# Charge, Rings and a Polar Loop: An Antibody Fv on a Bacterial PPC Domain

The target was a PPC domain-containing protein from *Pseudoalteromonas*, and the binder was an antibody Fv. Structures and outcomes alike were computed, not measured: each mutant was judged from its predicted complex and how favorable the modelled interface looked.

Target: MVEAYSAINNVYLTGSFEPAGALEPINRVEDNISVNTGDWQRFEQRLAAGYASLNVAISGGSGDADLYLNFGAHLQIHNLCVGHINGNTESCTVSATQAGIWHIDVKGYHNASGIRLTINAQ

Starting Fv, heavy and light chains: VH: QVQLVQSGAEVKKPGASVKVSCKVSGYTFDNYFIHWVRQAPGKGLEWMGGFKRLIRYAIYAQKFQGRVTMTEDTSTDTAYMELSSLRSEDTAVYYCATPTEEAEYSFVLDPWGRGTLVTVSS VL: QSALTQPPSASGSPGQSVTISCTGTSSDIGRLKVVSWYQQHPGKAPKLMIYEVSKRPSGVPDRFSGSKSGNTASLTVSGLQAEDEADYYCSSVDSSTNGAVFGTGTKVTVL

The two are predicted to dock like this:
């Protein structure tokens, strides 16, 4: 099954995959993340050129974890978005992404467990 | 030891544009956020936006969306803020600032540049 | 994006304490751990005094302290000195824009 776009306006996703030239959406889930106070769980996501956005989010579980999103080296953690809300519900969206390695880091502000991380690029 | 050197004062007419520069030295790595904050005479601080170096990712305050552009020249470690369609209300001191290396968040600003006075008058 | 609300002024005699409030909403103060305070003397750039609600950067004396309760953050300057006469701004994050928001500013006068 391949669903054609109209030349301009008709976008439809189906059970078959477009053969070439189109970026695949990224819809990644990491479940059951645990992190102790002061510790880190670190994730990487490679993006090809051309994604319009990257959204990363954590949710669920117990405790209090914070979310950081960075591109390039891990030399210092200066986040592109705020992930310091009490509890484990955090979201980060970056428009105008760049090809390369994106770093998604979850830090325990207090002991936290059972967290879901989602990473979506489109 | 981080130093921010801003360009000198500007006098502009309504409808013109201004481009303020901010040269950064002494930061321990190169993938960091630069913020722009302005202050009208006798008024408070107003965040205009931020620009993450190397990935060239900008977040603009909604008030300035469409009039502000933040860029960089990586060969000279210089950031730029350009504000177009100037009005008398844009008369202000324009600061650049970098995140402190003591914190993990890009919104904790230390140090700040000395400021660049932009005066918009006929 | 509303500015965070601060009293326009506060005053105290040398050696006393002053406390400056910074009131926002649950989305910019109440649920966030990212509150900063800046000191600004006339004609100078702001200087970071407190970050992450209550942490002091290197070189800031411990008579500056920060706290938060509900939707209100507070800066306390104890042992007030003449050099503490300045404007003070709180700052947090605006969750709708993922950017900074500043308070309206408080002029502290040392009597």
């Amino acid at each position: 099954m391949v669903e054609a776009y109209s030349a301009i306006n008709n976008v439809y996703l189906t059970g078959s995959f477009e053969p070439a030239g189109a970026l695949e959406p990224i819809n990644r889930v990491e479940d059951n993340i645990s992190v102790n106070t002061g510790d880190w769980q670190r994730f990487e996501q490679r993006l090809a050129a051309g994604y319009a956005s990257l959204n990363v989010a954590i949710s669920g579980g117990s405790g209090d974890a914070d979310l950081y999103l960075n591109f390039g080296a891990h030399l210092q953690i200066h986040n592109l978005c705020v992930g310091h809300i009490n509890g484990n519900t955090e979201s980060c969206t970056v428009s105008a992404t760049q090809a390369g390695i994106w770093h998604i880091d979850v830090k325990g502000y207090h002991n936290a467990s059972g967290i879901r991380l989602t990473i979506n690029a489109q | 030891q981080v130093q921010l050197v801003q360009s000198g004062a500007e006098v502009k007419k309504p409808g013109a544009s201004v481009k303020v520069s901010c040269k950064v030295s002494g930061y321990t790595f190169d993938n960091y956020f630069i913020h722009w904050v302005r202050q009208a005479p006798g008024k408070g601080l107003e965040w205009m936006g931020g620009f993450k170096r190397l990935i060239r990712y900008a977040i603009y305050a909604q008030k300035f969306q469409g009039r502000v552009t933040m860029t960089e020249d990586t060969s000279t470690d210089t950031a730029y803020m350009e504000l177009s369609s100037l009005r008398s209300e844009d008369t202000a001191v324009y600061y650049c600032a970098t995140p402190t290396e003591e914190a993990e968040y890009s919104f904790v600003l230390d140090p700040w540049g000395r400021g660049t006075l932009v005066t918009v008058s006929s | 994006q509303s500015a965070l609300t601060q009293p326009p002024s506060a005053s105290g005699s040398p050696g006393q304490s002053v406390t400056i409030s910074c009131t926002g909403t649950s989305s910019d103060i109440g649920r966030l751990k990212v509150v900063s305070w800046y000191q600004q003397h006339p004609g100078k750039a702001p200087k970071l005094m407190i970050y992450e609600v209550s942490k002091r950067p290197s070189g800031v004396p411990d008579r500056f302290s920060g706290s938060k309760s509900g939707n209100t953050a507070s800066l306390t300057v104890s042992g007030l000195q003449a050099e503490d006469e300045a404007d003070y701004y709180c700052s947090s994050v605006d969750s709708s824009t993922n950017g900074a928001v500043f308070g309206t500013g408080t002029k502290v006068t040392v009597l």

Residues are numbered sequentially along each chain, not by an antibody scheme. H: and L: mark the binder's heavy and light chains; target residues carry no prefix.

The site posed a mixed chemical problem. Asp64 and Asp66 gave one side negative charge, beside the rings of His84 and Tyr109. Lys107 offered a positive charge near Trp40. Phe71, Leu80 and Val94 formed a greasy stretch, while the loop through Ile77, His78 and Asn79 mixed nonpolar, aromatic and polar groups. In the starting model, L:Lys33 paired with the two aspartates, H:Glu104 with Lys107, and CDR-H1 and CDR-H2 covered much of the greasy stretch. CDR-H3 lay along the loop and reached Tyr68 and His84. Each mutant below was compared with the working design, the best found up to that point.

## H:P99Y + H:Y105A

This double mutant was predicted to be deleterious, and the starting Fv remained the working design. In CDR-H3, H:Pro99 had packed against target His78, while H:Tyr105 had stacked on Tyr68 and His84 and hydrogen-bonded to Tyr68. The mutant's placement was too uncertain to assign new contacts. Alanine has neither ring nor hydroxyl to replace the tyrosine's, a likely cost, but the two substitutions were not separated.

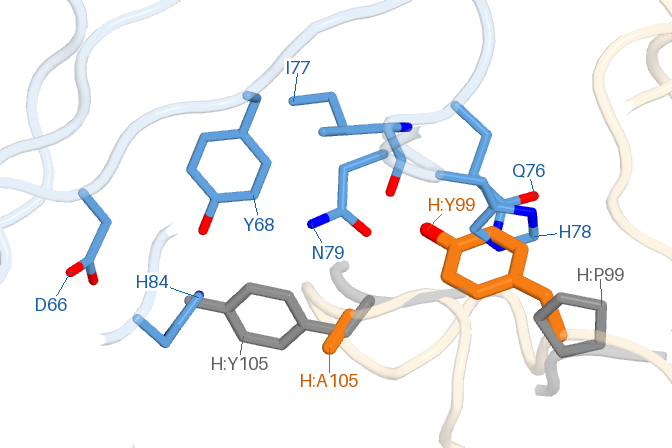
H:P99Y + H:Y105A laid onto the earlier pose, with old side chains gray, new ones orange, and target residues including Tyr68, His78 and His84 blue. Here and below, any dashes link polar atoms that lie close in one sampled model; the text counts only contacts that most of the models share.

## H:L54T + H:P99A

Predicted binding was essentially unchanged, so this mutant was not carried forward. H:Leu54, in CDR-H2, had only grazed target Gln98, and threonine made no steady contact. H:Ala99 kept a slight touch on His78 where proline had packed. H:Phe33 also lost its packing on Leu80. The small contribution of H:Leu54 may partly explain the neutral result, though compensation between the two changes cannot be excluded.

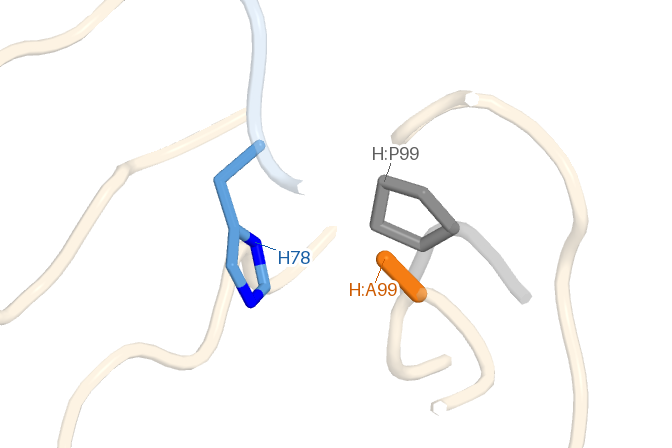
H:P99A beside target His78.

## H:Y32M + H:P99G

The pair was predicted to be harmful, and the working design stood. H:Tyr32, in CDR-H1, had made only marginal contact with target His78, against which H:Pro99 packed more fully. No dependable pose emerged for the mutant. Glycine has no side chain with which to replace proline's packing, which may have contributed, but the methionine could also have mattered.

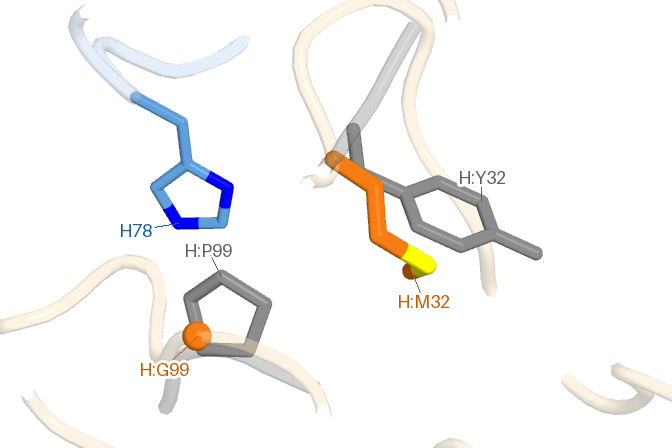
H:P99G + H:Y32M laid onto the earlier pose, near target His78.

## H:F33I + H:K52S

Together these substitutions were predicted to weaken binding, and neither was kept. H:Phe33 of CDR-H1 and H:Lys52 of CDR-H2 had both packed on target Leu80, and the lysine side chain had also hydrogen-bonded to the backbone of His78. The mutant complex could not be placed reliably. Both new side chains are smaller, so reduced cover over Leu80 is a plausible cause, with the share of each unknown.

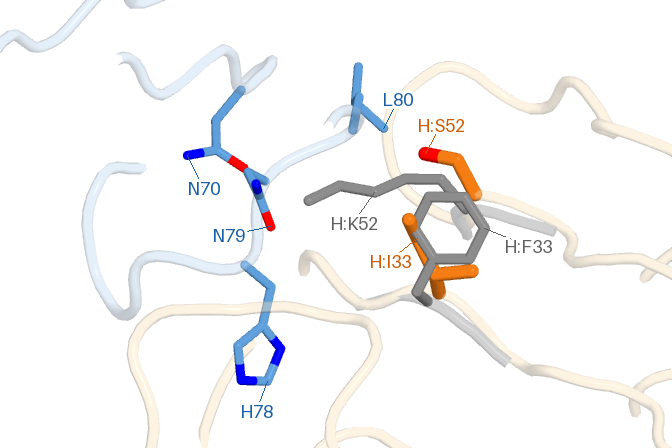
H:F33I + H:K52S laid onto the earlier pose, with target Asn70, His78, Asn79 and Leu80.

## H:P99R

Computed binding went down, and the working design was retained. This single substitution put a long, positively charged side chain where compact H:Pro99 had packed on target His78. Its modelled position was not trustworthy enough to describe replacement contacts. Arginine's added size and charge probably suited this tight part of the interface poorly.

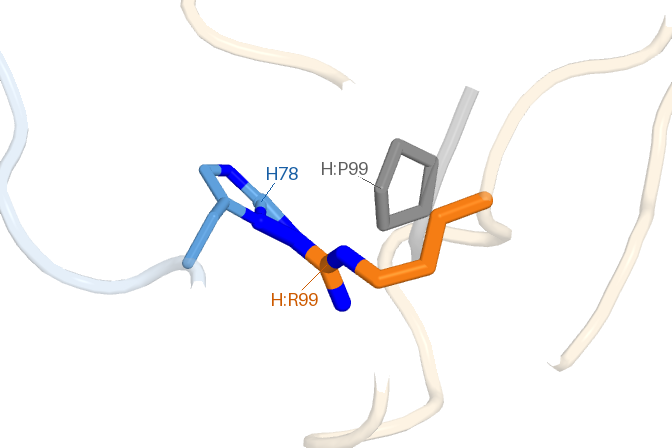
H:P99R beside target His78.

## H:S106D

This mutant was predicted to be deleterious and was set aside. H:Ser106, in CDR-H3, had packed on target His78 while its side chain hydrogen-bonded to the backbone of Asn79. With aspartate, the model no longer settled on a credible arrangement. The likely difficulty was a larger, negatively charged group in place of a small, neutral one.

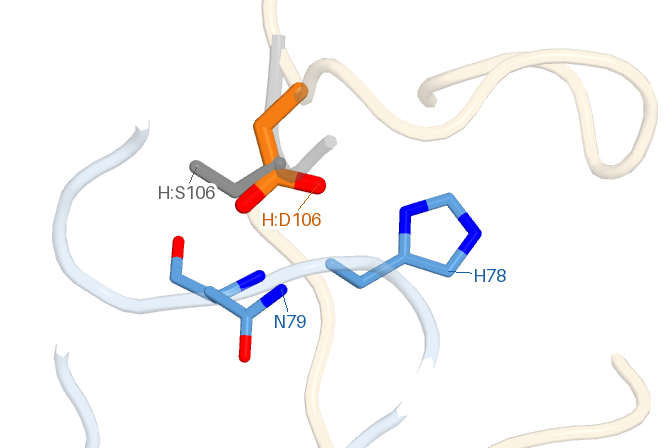
H:S106D beside target His78 and Asn79.

## H:F33G + H:Y105F

The double mutant was predicted to weaken binding, leaving the working design in place. H:Phe33 had covered target Leu80; H:Tyr105 had packed on Tyr68 and His84 and hydrogen-bonded to Tyr68. The predicted pose was too doubtful to show what replaced these contacts. Glycine removes a whole ring and phenylalanine only a hydroxyl, so both changes take something away, but their effects cannot be divided.

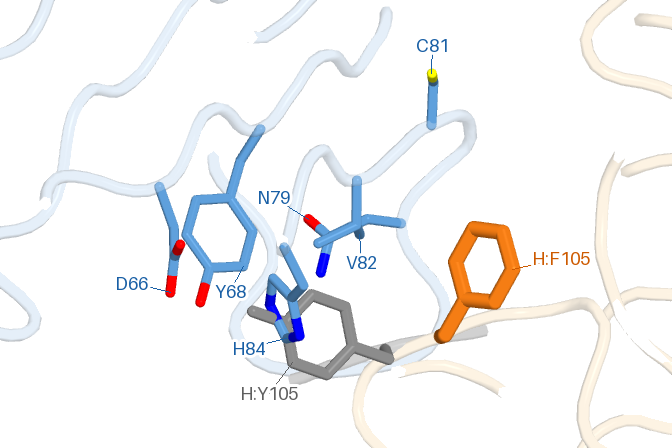
H:Y105F among target residues including Tyr68, Val82 and His84.

## H:K52S + L:V34H

This mutant was predicted to be strongly beneficial and became the new working design. In CDR-L1, L:Val34 had packed only on target His84; L:His34 packed on His84 and Tyr109 and hydrogen-bonded to Asp66. Histidine's polar ring plausibly suited this acidic, aromatic corner. In CDR-H2, H:Ser52 merely brushed Leu80, giving up the lysine's packing there and its hydrogen bond to the His78 backbone.

Other contacts shifted too. H:Leu54 gained packing on Phe71, H:Ser106 on Ile77, and the backbone of L:Lys33 a hydrogen bond to Tyr109. H:Tyr27 and H:Tyr105 lost hydrogen bonds to His78 and Tyr68, and H:Pro99 its packing on His78. The gain belongs to the pair, since neither substitution was tested alone.

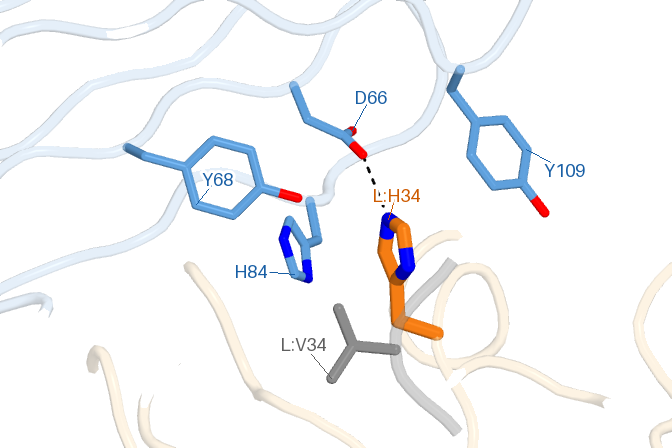
L:V34H, with the old binder laid onto the new pose, near target Asp66, Tyr68, His84 and Tyr109.

## H:P99R in the new background

Here the substitution was predicted to be severely harmful, and it was not carried forward. H:Pro99 now only skimmed target Ile77, whereas arginine packed on Ile77 and hydrogen-bonded to its backbone. Yet H:Glu104 lost packing on Lys107, H:Tyr105 on Tyr68, and H:Ser106 on Ile77. The bulkier side chain may have gained its own contacts at its neighbors' expense.

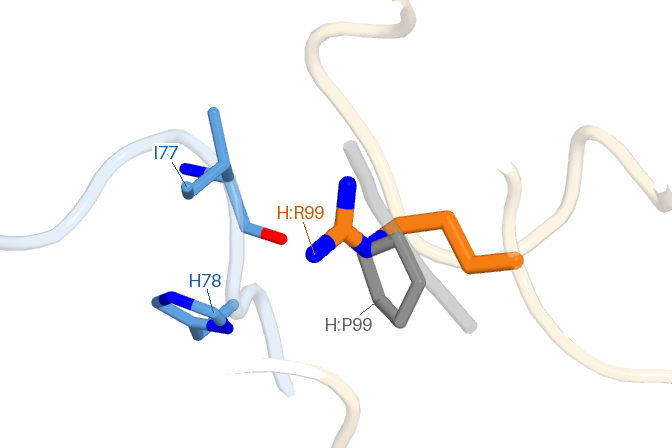
H:P99R beside target Ile77 and His78.

## H:S106D in the new background

Computed binding fell sharply, and serine stayed. H:Ser106 had packed on target Ile77, His78 and Asn79, with both its backbone and its side chain hydrogen-bonded to Asn79. H:Asp106 kept only the packing on His78. L:Lys68 gained a hydrogen bond to Tyr109, but H:Glu104, L:Lys33 and L:His34 each lost some packing. As before, aspartate's size and charge probably fitted this spot less well than small, neutral serine.

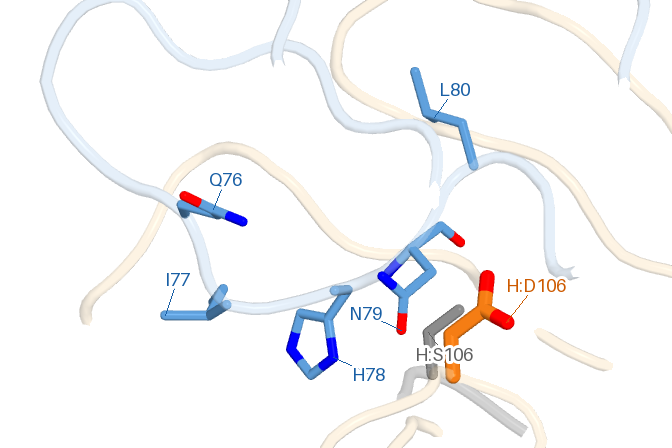
H:S106D among target Gln76, Ile77, His78, Asn79 and Leu80.

## H:A103F

This substitution was predicted to be highly deleterious, so the working design was unchanged. H:Ala103, in CDR-H3, had made only a glancing contact with target Ile77. The phenylalanine mutant had no reliable pose. A large ring may simply have been too bulky where alanine fitted, although the lack of a clear model leaves this open.

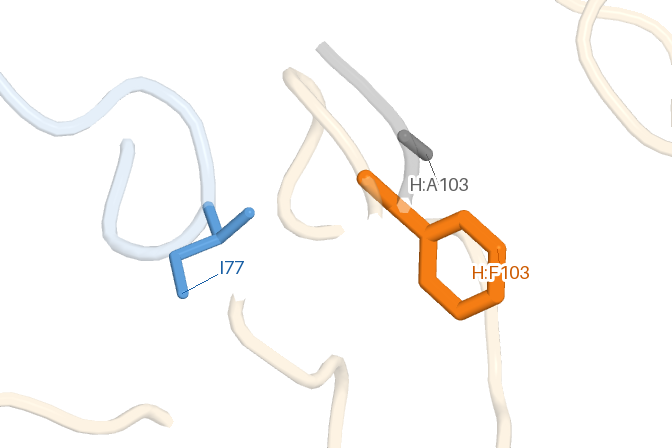
H:A103F laid onto the earlier pose, near target Ile77.

## H:E104L + H:S106E

The pair was predicted to weaken binding greatly and was rejected. H:Glu104 had formed a salt bridge with target Lys107 and packed on it and on Trp40. H:Ser106 had held Asn79 through hydrogen bonds and packed along the Ile77–Asn79 loop. The new contacts could not be assigned with confidence. Uncharged leucine cannot restore the salt bridge, a probable loss, but the glutamate at 106 may have been equally damaging.

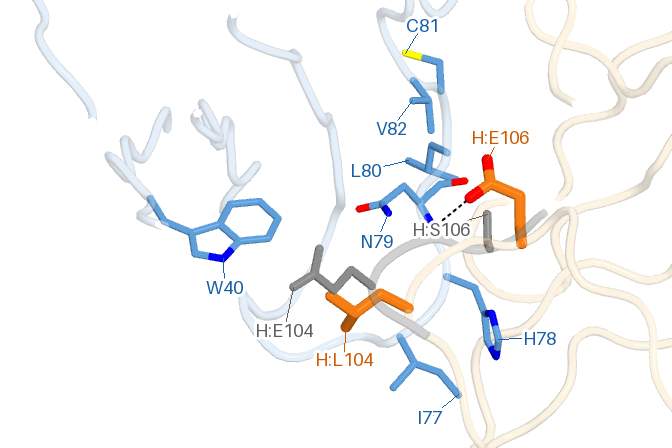
H:S106E + H:E104L among target residues including Trp40, Ile77, His78 and Asn79.

## L:K33S

Predicted binding dropped steeply, and lysine was kept. L:Lys33, in CDR-L1, had paired with target Asp64 and Asp66, packed on His84, Ile85, Asn86 and Tyr109, and formed hydrogen bonds to Tyr109 and the Ile85 backbone. The serine mutant lacked a dependable placement. Being short and neutral, serine cannot supply the positive charge that answered the two aspartates, the likeliest reason for the loss.

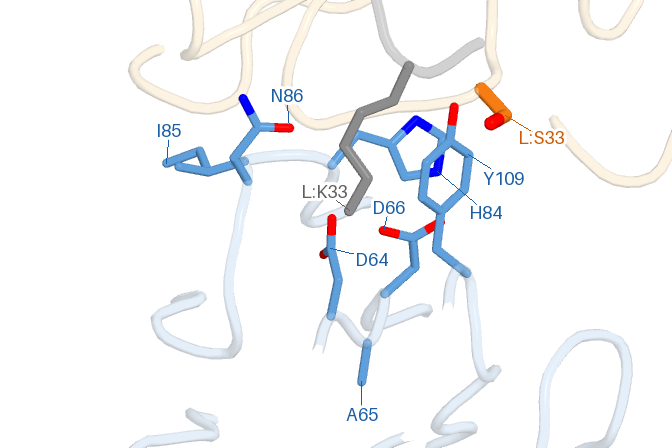
L:K33S laid onto the earlier pose, with target residues including Asp64, Asp66, His84 and Tyr109.

## H:F107R

This mutant was predicted to be beneficial and became the working design. H:Phe107, late in CDR-H3, had barely met target Val82; the arginine side chain hydrogen-bonded to the backbone of Asn79. A polar side chain probably made better use of this position than the little-engaged ring.

There were costs: H:Glu104 lost packing on Lys107, and L:Ser95 a hydrogen bond to the His84 backbone. L:Val93 exchanged packing on Val82 for packing on His84.

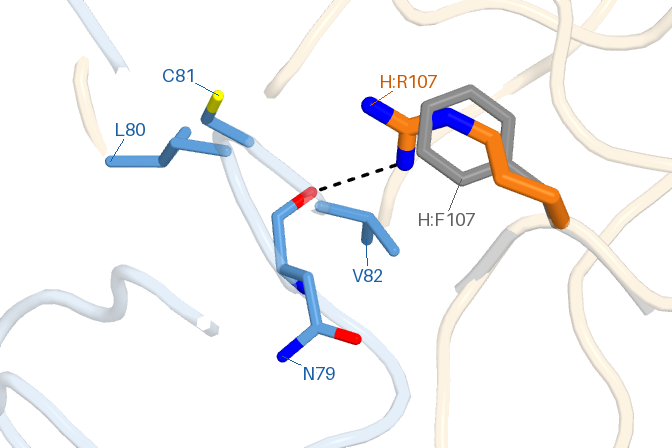
H:F107R near target Asn79, Leu80, Cys81 and Val82.

## H:Y105S + H:S106P

The double mutant was predicted to be strongly deleterious and was not adopted. H:Tyr105 had packed on target Tyr68 and His84, but serine only touched Ile77. H:Pro106 packed on Tyr68, Asn79, Val82 and His84, yet both hydrogen-bonding links to Asn79 disappeared. L:Ser95 gained a hydrogen bond to the His84 backbone, while L:His34 lost its bond to Asp66. Proline's packing evidently did not offset the combined losses, though the two substitutions remain unseparated.

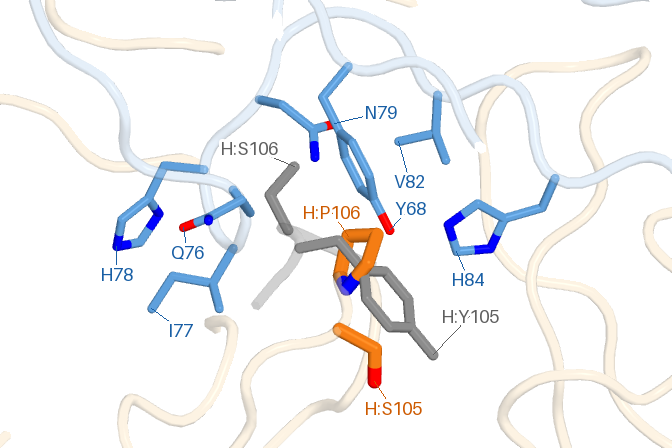
H:S106P + H:Y105S among target residues including Tyr68, Ile77, Asn79 and His84.

## The best design

The best design overall was the H:F107R mutant, which also carried H:K52S and L:V34H. It was predicted to bind far more favorably than the starting Fv, with a confidently modelled interface.

Final Fv, heavy and light chains: VH: QVQLVQSGAEVKKPGASVKVSCKVSGYTFDNYFIHWVRQAPGKGLEWMGGFSRLIRYAIYAQKFQGRVTMTEDTSTDTAYMELSSLRSEDTAVYYCATPTEEAEYSRVLDPWGRGTLVTVSS VL: QSALTQPPSASGSPGQSVTISCTGTSSDIGRLKHVSWYQQHPGKAPKLMIYEVSKRPSGVPDRFSGSKSGNTASLTVSGLQAEDEADYYCSSVDSSTNGAVFGTGTKVTVL

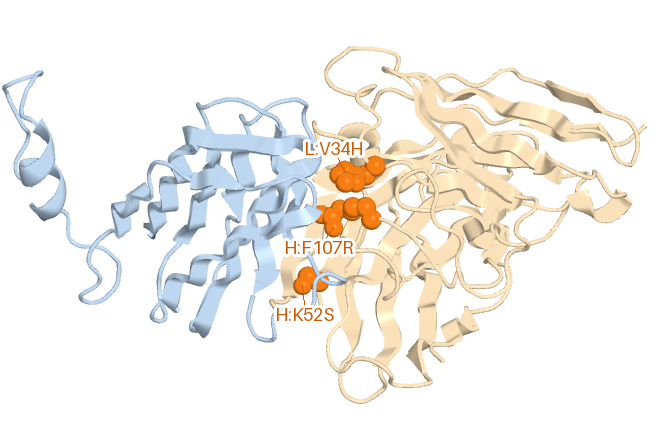
The whole final complex, with the target pale blue, the binder pale orange, and side chains that differ from the start shown as orange spheres.

## What this target wants from a binder

The predictions favor a positive charge at L:33, facing Asp64 and Asp66; replacing that lysine with serine alone was costly. Beside it, they favor a polar, aromatic histidine at L:34, though its benefit was seen only together with H:K52S. Serine at H:52 therefore remains unresolved: it also appeared in a losing pair with H:F33I.

Along the Ile77–Asn79 loop, the predictions favor small, neutral serine at H:106. Aspartate failed there in two backgrounds, and glutamate and proline fared badly in pairs. At H:107, arginine outperformed phenylalanine. At H:99, a compact, uncharged residue looks safest: arginine lost twice, while alanine was tolerated alongside H:L54T. A large ring at H:103 is best avoided.

Other preferences are more tentative. Tyrosine at H:105, facing Tyr68 and His84, and phenylalanine at H:33, near the greasy stretch, were replaced only in losing pairs. The same holds for glutamate at H:104, opposite Lys107. Keeping all three is the cautious choice. More broadly, the predictions favor matching charge at the acidic corner and preserving the close polar fit at Asn79, since added bulk or new contacts alone did not ensure a better interface.